# Mutating a minibinder against a Vibrio isochorismatase

The target is an isochorismatase from Vibrio, possibly a single domain of it: MKTQSINIQITTIDEAIHWQNVATLNINKFRSNPVEGQENLQSNLIRMWNDVHAQAGLALIAMQEEVEVA

The starting design is a helical minibinder of 94 residues: PSLRELREANFLRFLLASSAQFLSDIAEGKPGNDPDAFAKIIADMIKDLKKWGLDHVQIKSFLKKFLKEMKEIAKKYKEEEVYDYIKKKLEKAI

Modelled complex:
């Protein structure tokens, strides 16, 4: 089984928050509106938006730690 | 690059990864992968670029860039017929 991954580029705290918000909005949309016959498509999109959310969260933590160390 | 350019690049990466997964799943014969549904979902996502401040010309330019790269992915999975269908649907919707 081959699953695709995504690697987004996030360079500021504001962008990390933006992508978390976008990801959450889309995840909630797909989870609230299951459609018969599209189960695999919706599952893939939820997984990929969760990946975006996780990457944004890691970038946010890393950037906040850089500010605290200064 | 500008903030908009970075957001567009990230969004393009997301759409292409989603397309690669869809084309791979089609090539494996997995159920639950209707091309009409995929085209509608992608069209809605591309139309959301208006919320980021892109005008109609910029959205069409984004679509052309997306379709160019999606075609290469479709060649990889030998699903160019599905790509041609998706292309026609997106060009009509956008």
């Amino acid at each position: 089984m081959k699953t695709q991954s995504i690697n987004i580029q996030i360079t500021t705290i504001d962008e990390a928050i933006h992508w978390q918000n976008v990801a959450t909005l889309n995840i909630n949309k797909f989870r609230s509106n299951p459609v018969e016959g599209q189960e695999n498509l919706q599952s893939n999109l939820i997984r990929m938006w969760n990946d975006v959310h996780a990457q944004a969260g890691l970038a946010l933590i890393a950037m906040q730690e850089e500010v605290e160390v200064a | 690059p500008s903030l908009r350019e970075l957001r567009e690049a990230n969004f393009l990466r997301f759409l292409l990864a989603s397309s690669a997964q869809f084309l791979s799943d089609i090539a494996e014969g997995k159920p639950g992968n209707d091309p009409d549904a995929f085209a509608k979902i992608i069209a809605d996502m591309i139309k959301d670029l208006k919320k980021w401040g892109l005008d109609h010309v910029q959205i069409k330019s984004f679509l052309k860039k997306f379709l160019k790269e999606m075609k290469e992915i479709a060649k990889k999975y030998k699903e160019e017929e599905v790509y041609d269908y998706i292309k026609k649907k997106l060009e009509k919707a956008i």

Every structure and binding effect described here is a computational prediction.

The binder's first helix runs along the target's N-terminal strand of loop residues and adjoining helices. Binder R7 forms a salt bridge with target E15, while binder F14 nestles among target I6, L45, M48, W49 and V52. The following loop meets target N40 and L41, and the second helix reaches target F30, H18 and W19.

Each candidate adds mutations to the incumbent, the binder leading at that point.

## 1. F14M and D25M

The modelled interaction gets weaker. At binder position 14, methionine keeps target M48 and W49 but loses I6, L45 and V52, suggesting that it fills the hydrophobic patch less well than a ring. Binder M25 rests against target N40 and N44 without the aspartate's hydrogen bonds. Either loss could be responsible.

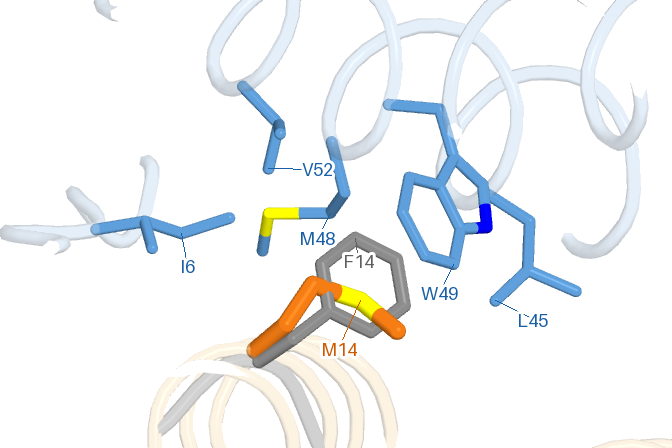
F14M beside target I6, L45, M48, W49 and V52, with the old side chain gray, the new one orange and target residues blue. Throughout, dashed lines are the polar contacts of just the one model drawn; the text goes by what most predictions agree on, which may be fewer bonds.

## 2. R13I, A17N and M45V

This candidate is far less likely to bind, by the model. No reliable pose emerges, so only the old contacts offer clues. Isoleucine cannot reproduce binder R13's hydrogen bond to target Q9, asparagine may crowd the space around binder A17, and valine may fall short of target F30.

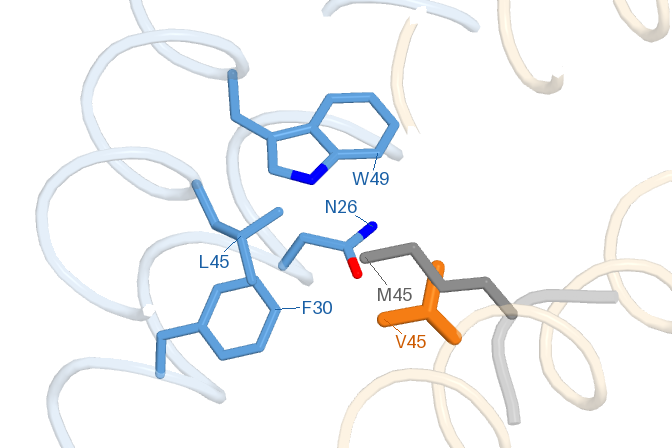
M45V with target N26, F30, L45 and W49.

## 3. L3N and R7E

The predicted effect is negative. Binder E7 still lies against target H18 and W19, but the salt bridge is gone, and an acid is a poor partner for target E15. Binder N3 also largely gives up the leucine's contact with E15.

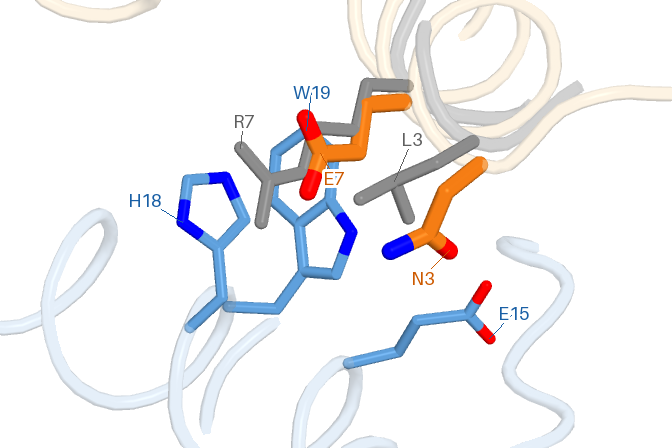
R7E and L3N with target E15, H18 and W19.

## 4. F14Y, D25A and I41E

Together these are predicted to be severely damaging, and the binder cannot be placed with confidence. Binder position 14 brings a hydroxyl to a hydrophobic patch, position 25 can no longer hydrogen-bond to target N40 and N44, and position 41 puts charge where isoleucine met target F30 and L45. Each is a plausible cost.

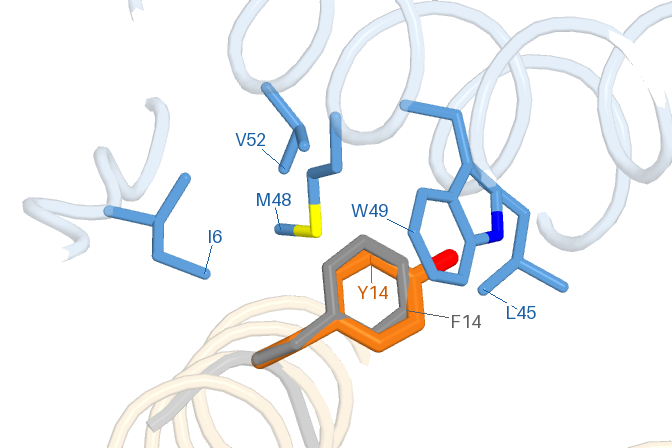
F14Y, laid onto the incumbent's pose, with target I6, L45, M48, W49 and V52.

## 5. L3H and A20L

The pair is predicted to be harmless, with no advantage. Binder H3 adds a hydrogen bond to target E15, and binder L20 touches target Q4 as alanine did. Binder Y77 loses its hydrogen bond to Q4, perhaps offsetting the gain.

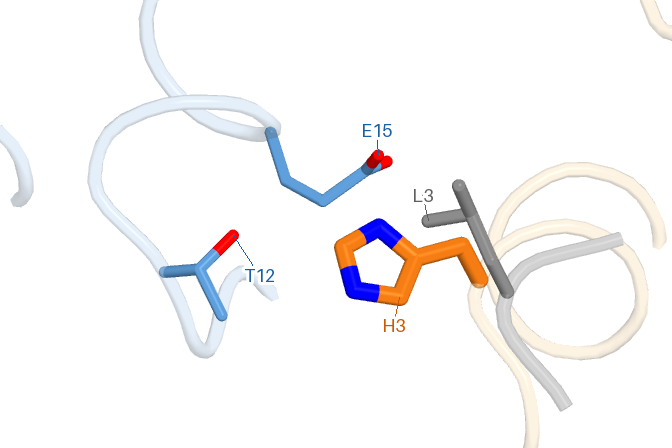
L3H with target T12 and E15.

## 6. F14I, N33V and A37F

The modelled interaction is about as strong as before. Binder I14 keeps target M48, W49 and V52, exchanging I6 and L45 for I8 and W19. Binder V33 gives up a hydrogen bond to target N40, but both it and binder F37 reach target L41. The ring at 14 therefore seems replaceable, at least in this company.

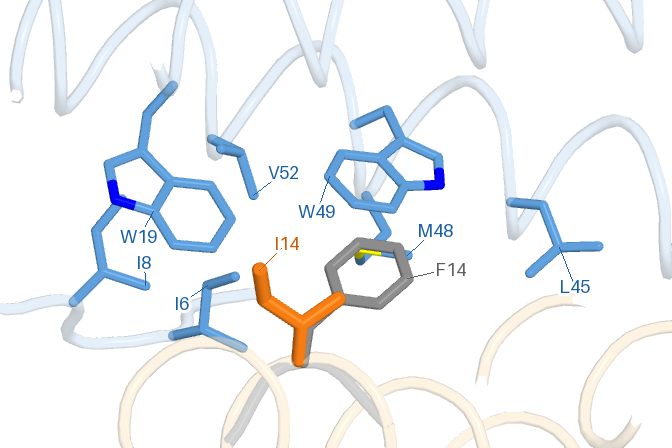
F14I with target I6, I8, W19, L45, M48, W49 and V52.

## 7. F11L and R13K

The predicted effect is positive, and this candidate becomes the incumbent. Binder K13 leaves the arginine's partner, target Q9, to lie against I6 and hydrogen-bond to the backbone of N7. Binder L11 only grazes target W19, as phenylalanine did. Elsewhere, binder S18 meets target M48, and binder M45 shifts from target F30 to W49. Lysine may suit the target's extended backbone better, though the two mutations cannot be separated.

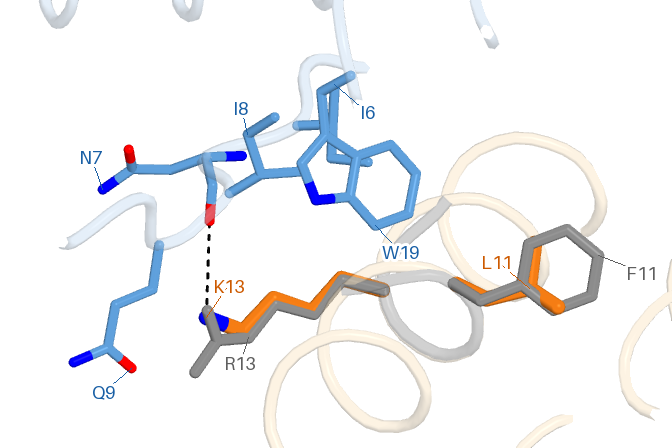
R13K and F11L with target I6, N7, I8, Q9 and W19.

## 8. R7Q and M45V

The modelled interaction gets much weaker. Binder Q7 retains target H18 and W19 but has no charge to pair with E15. Binder V45 loses target W49 and finds no lasting partner. M45V has now appeared in two sharp declines, never alone.

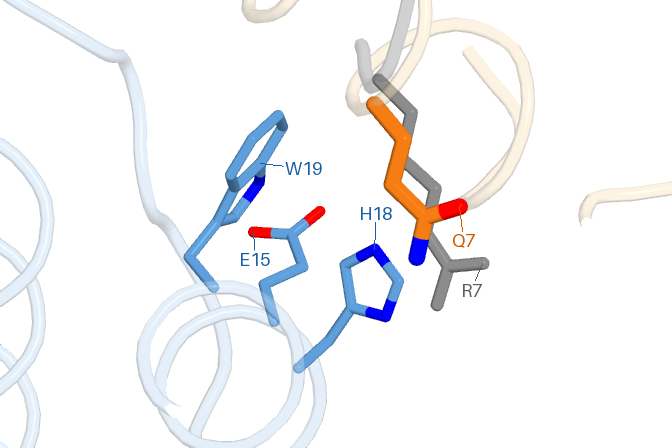
R7Q with target E15, H18 and W19.

## 9. R7W, K13P and A17G

These mutations are predicted to be very harmful. Despite its size, binder W7 holds none of the arginine's contacts with target E15, H18 and W19. Binder P13 loses the hydrogen bond to target N7. Proline and glycine both tend to destabilize helices, which may compound the damage.

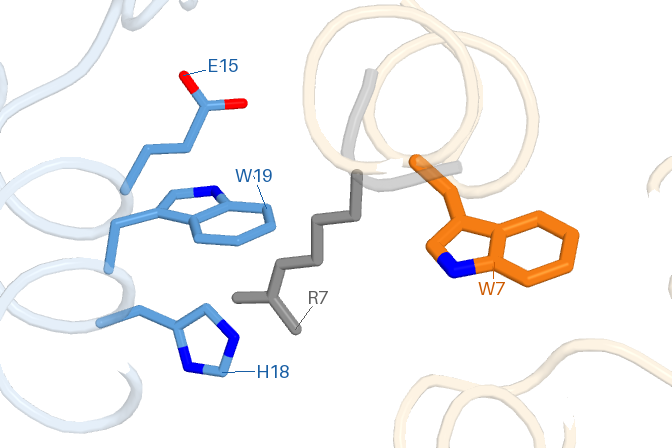
R7W with target E15, H18 and W19.

## 10. L3A, S18A and K51D

All three together are predicted to be tolerated, with little change. Binder A3 scarcely reaches target E15, while binder A18 still touches target M48, so neither the leucine's bulk nor the serine's hydroxyl seems essential. Binder position 51 stays clear of the target with either charge.

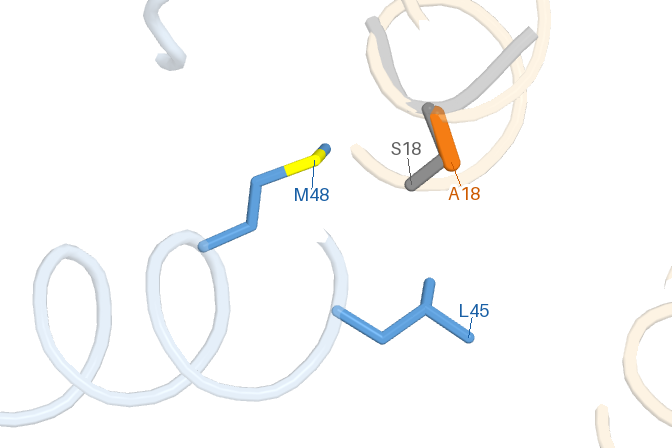
S18A with target L45 and M48.

## 11. L6M and S18M

By the model, this candidate is about as likely to bind as the incumbent. Binder M6 reaches target T11, and binder M18 extends to target L45 as well as M48, while binder K13 slips off target I6. The added hydrophobic contact brings no evident net benefit.

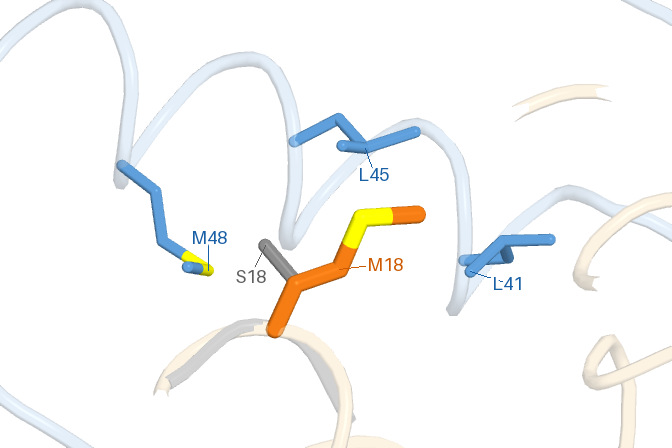
S18M with target L41, L45 and M48.

## 12. N33Y, A37V and M45Q

This combination is predicted to be advantageous and becomes the new incumbent. Binder Y33 trades a hydrogen bond to target N40 for one to N44, and lies across N40 and L41. Binder V37 adds L41 to the contact alanine made with target Q38. Binder Q45 leaves target W49 and hydrogen-bonds to N26.

The backbone of binder P31 and D34 also gains hydrogen bonds to target N40 and Q38, respectively. Better cover of L41 and well-matched polar partners could explain the improvement.

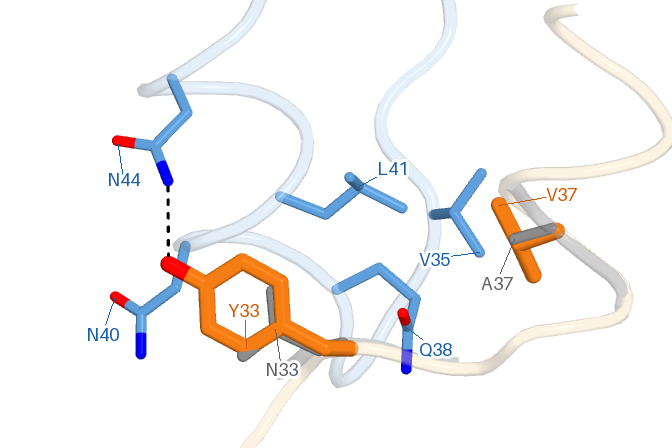
N33Y and A37V with target V35, Q38, N40, L41 and N44.

## 13. L3A, K30I and Y33N

The predicted effect is neutral. Binder N33 gives up target L41 and N44 but recovers its hydrogen bond to N40, which binder I30 now touches too. Binder A3 again drifts from target E15. Tyrosine thus looks dispensable, although I30 may be compensating.

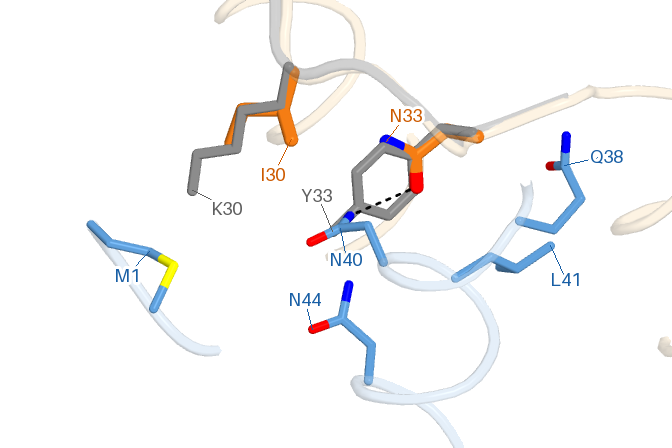
Y33N and K30I with target M1, Q38, N40, L41 and N44.

## 14. L11I, K13R and Y77F

The modelled interaction hardly changes. Binder I11 gains target W49, binder R13 loses the hydrogen bond to target N7, and binder F77 drops an already marginal contact with target Q4. Restoring arginine without a net penalty cautions against crediting lysine alone for candidate 7.

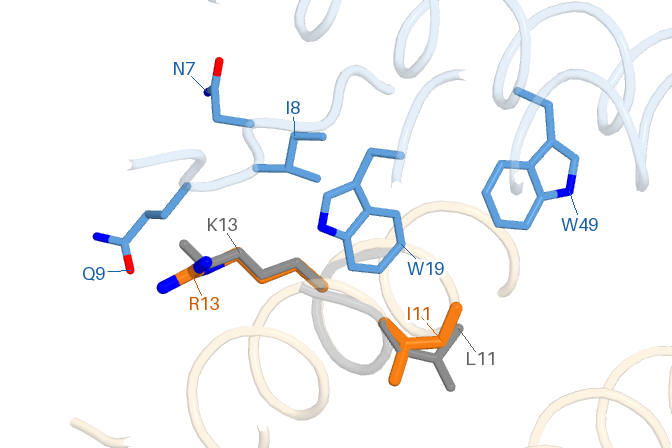
K13R and L11I with target N7, I8, Q9, W19 and W49.

## 15. L11E, K13H and F14L

Here the predicted effect is strongly negative. Binder L14 keeps target I6 and W49 but lets go of M48 and V52, both of which isoleucine held. Binder H13 loses the hydrogen bond to target N7, and binder E11 places a charge near target W19 and W49. A poorly filled hydrophobic patch with an acid beside it is a plausible explanation.

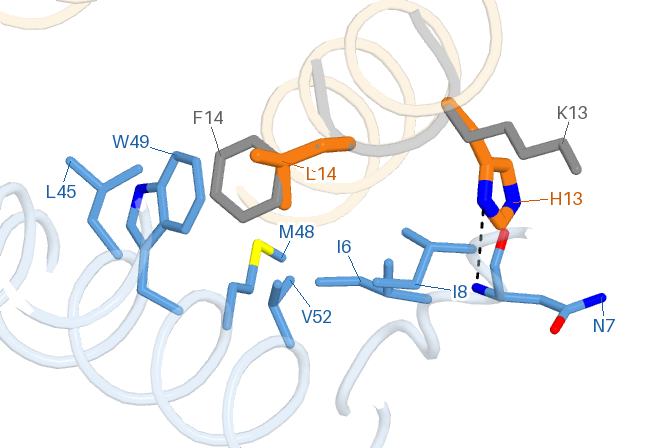
F14L and K13H with target I6, N7, I8, L45, M48, W49 and V52.

## 16. L6Q, K13E and I41V

The set is predicted to be harmless, though no better. Binder Q6 moves from target Q9 to hydrogen-bond with T11. Binder E13 still bonds to the backbone of target N7, so positive charge seems unnecessary there. Binder V41, smaller but still hydrophobic, keeps target F30 and L45.

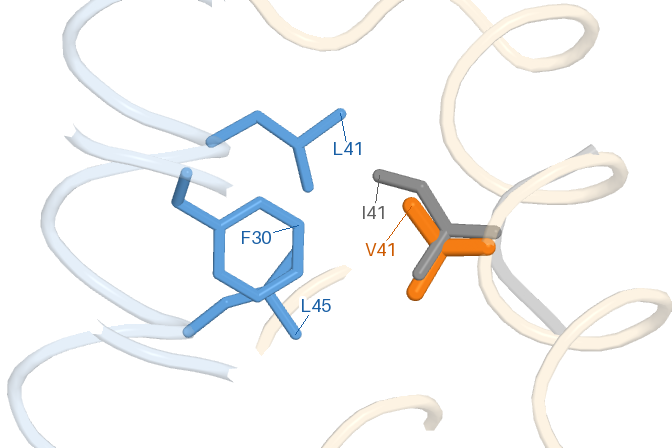
I41V with target F30, L41 and L45.

## 17. K30E, G32D and Y33V

The candidate is less likely to bind, by the model. Binder D32 makes more contact than glycine did, but sits close to the like charge of target E39. Binder E30 adds another acid, only brushing target N40, and binder V33 loses the hydrogen bond to target N44. Since candidate 6 accommodated V33, repulsion or the loss of glycine's flexibility seems the likelier cause.

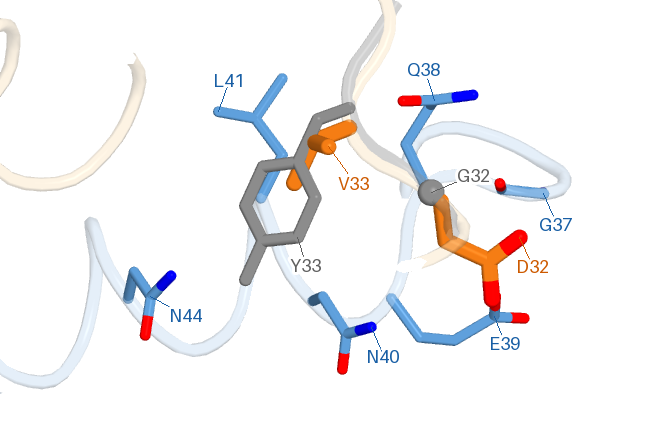
G32D and Y33V with target G37, Q38, E39, N40, L41 and N44.

## The final design

Candidate 12 is the best overall, carrying F11L, R13K, N33Y, A37V and M45Q: PSLRELREANLLKFLLASSAQFLSDIAEGKPGYDPDVFAKIIADQIKDLKKWGLDHVQIKSFLKKFLKEMKEIAKKYKEEEVYDYIKKKLEKAI

It is predicted to bind better than the starting design, with a confidently modelled interface.

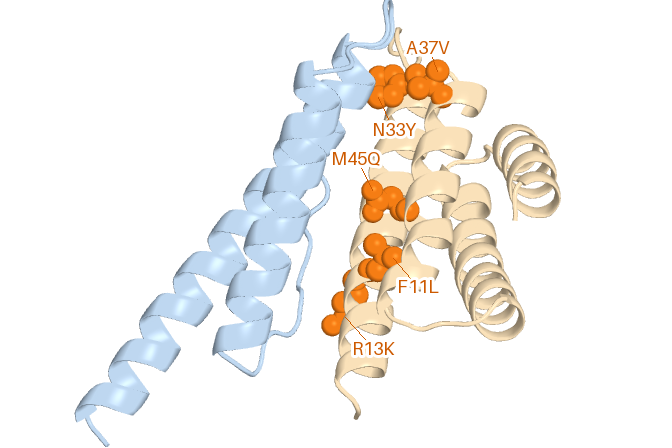
The final complex, with the target pale blue, the binder pale orange and side chains that differ from the start as orange spheres.

## What this target wants

The mutations all came in groups, so preferences at single positions are inferences.

The predictions favor arginine at binder position 7, pairing with target E15 while lying against H18 and W19. Every candidate that replaced it fared worse. Position 14 appears to need a hydrophobic side chain spanning target M48, W49 and V52, as phenylalanine and isoleucine do. Position 41 suits isoleucine or valine against target F30 and L45.

Around these anchors, the predictions favor covering target L41 from binder positions 33 and 37, and offering hydrogen bonds to target N7, N26 and N44 from binder positions 13, 45 and 25 or 33. Binder N10, Q21 and W52 maintain contacts too, but were never varied. Positions 3, 6, 18 and 20 look permissive.

The predictions argue against acids near target E15, E39 or the hydrophobic patches, valine at binder position 45, and proline or glycine within the binder's first helix.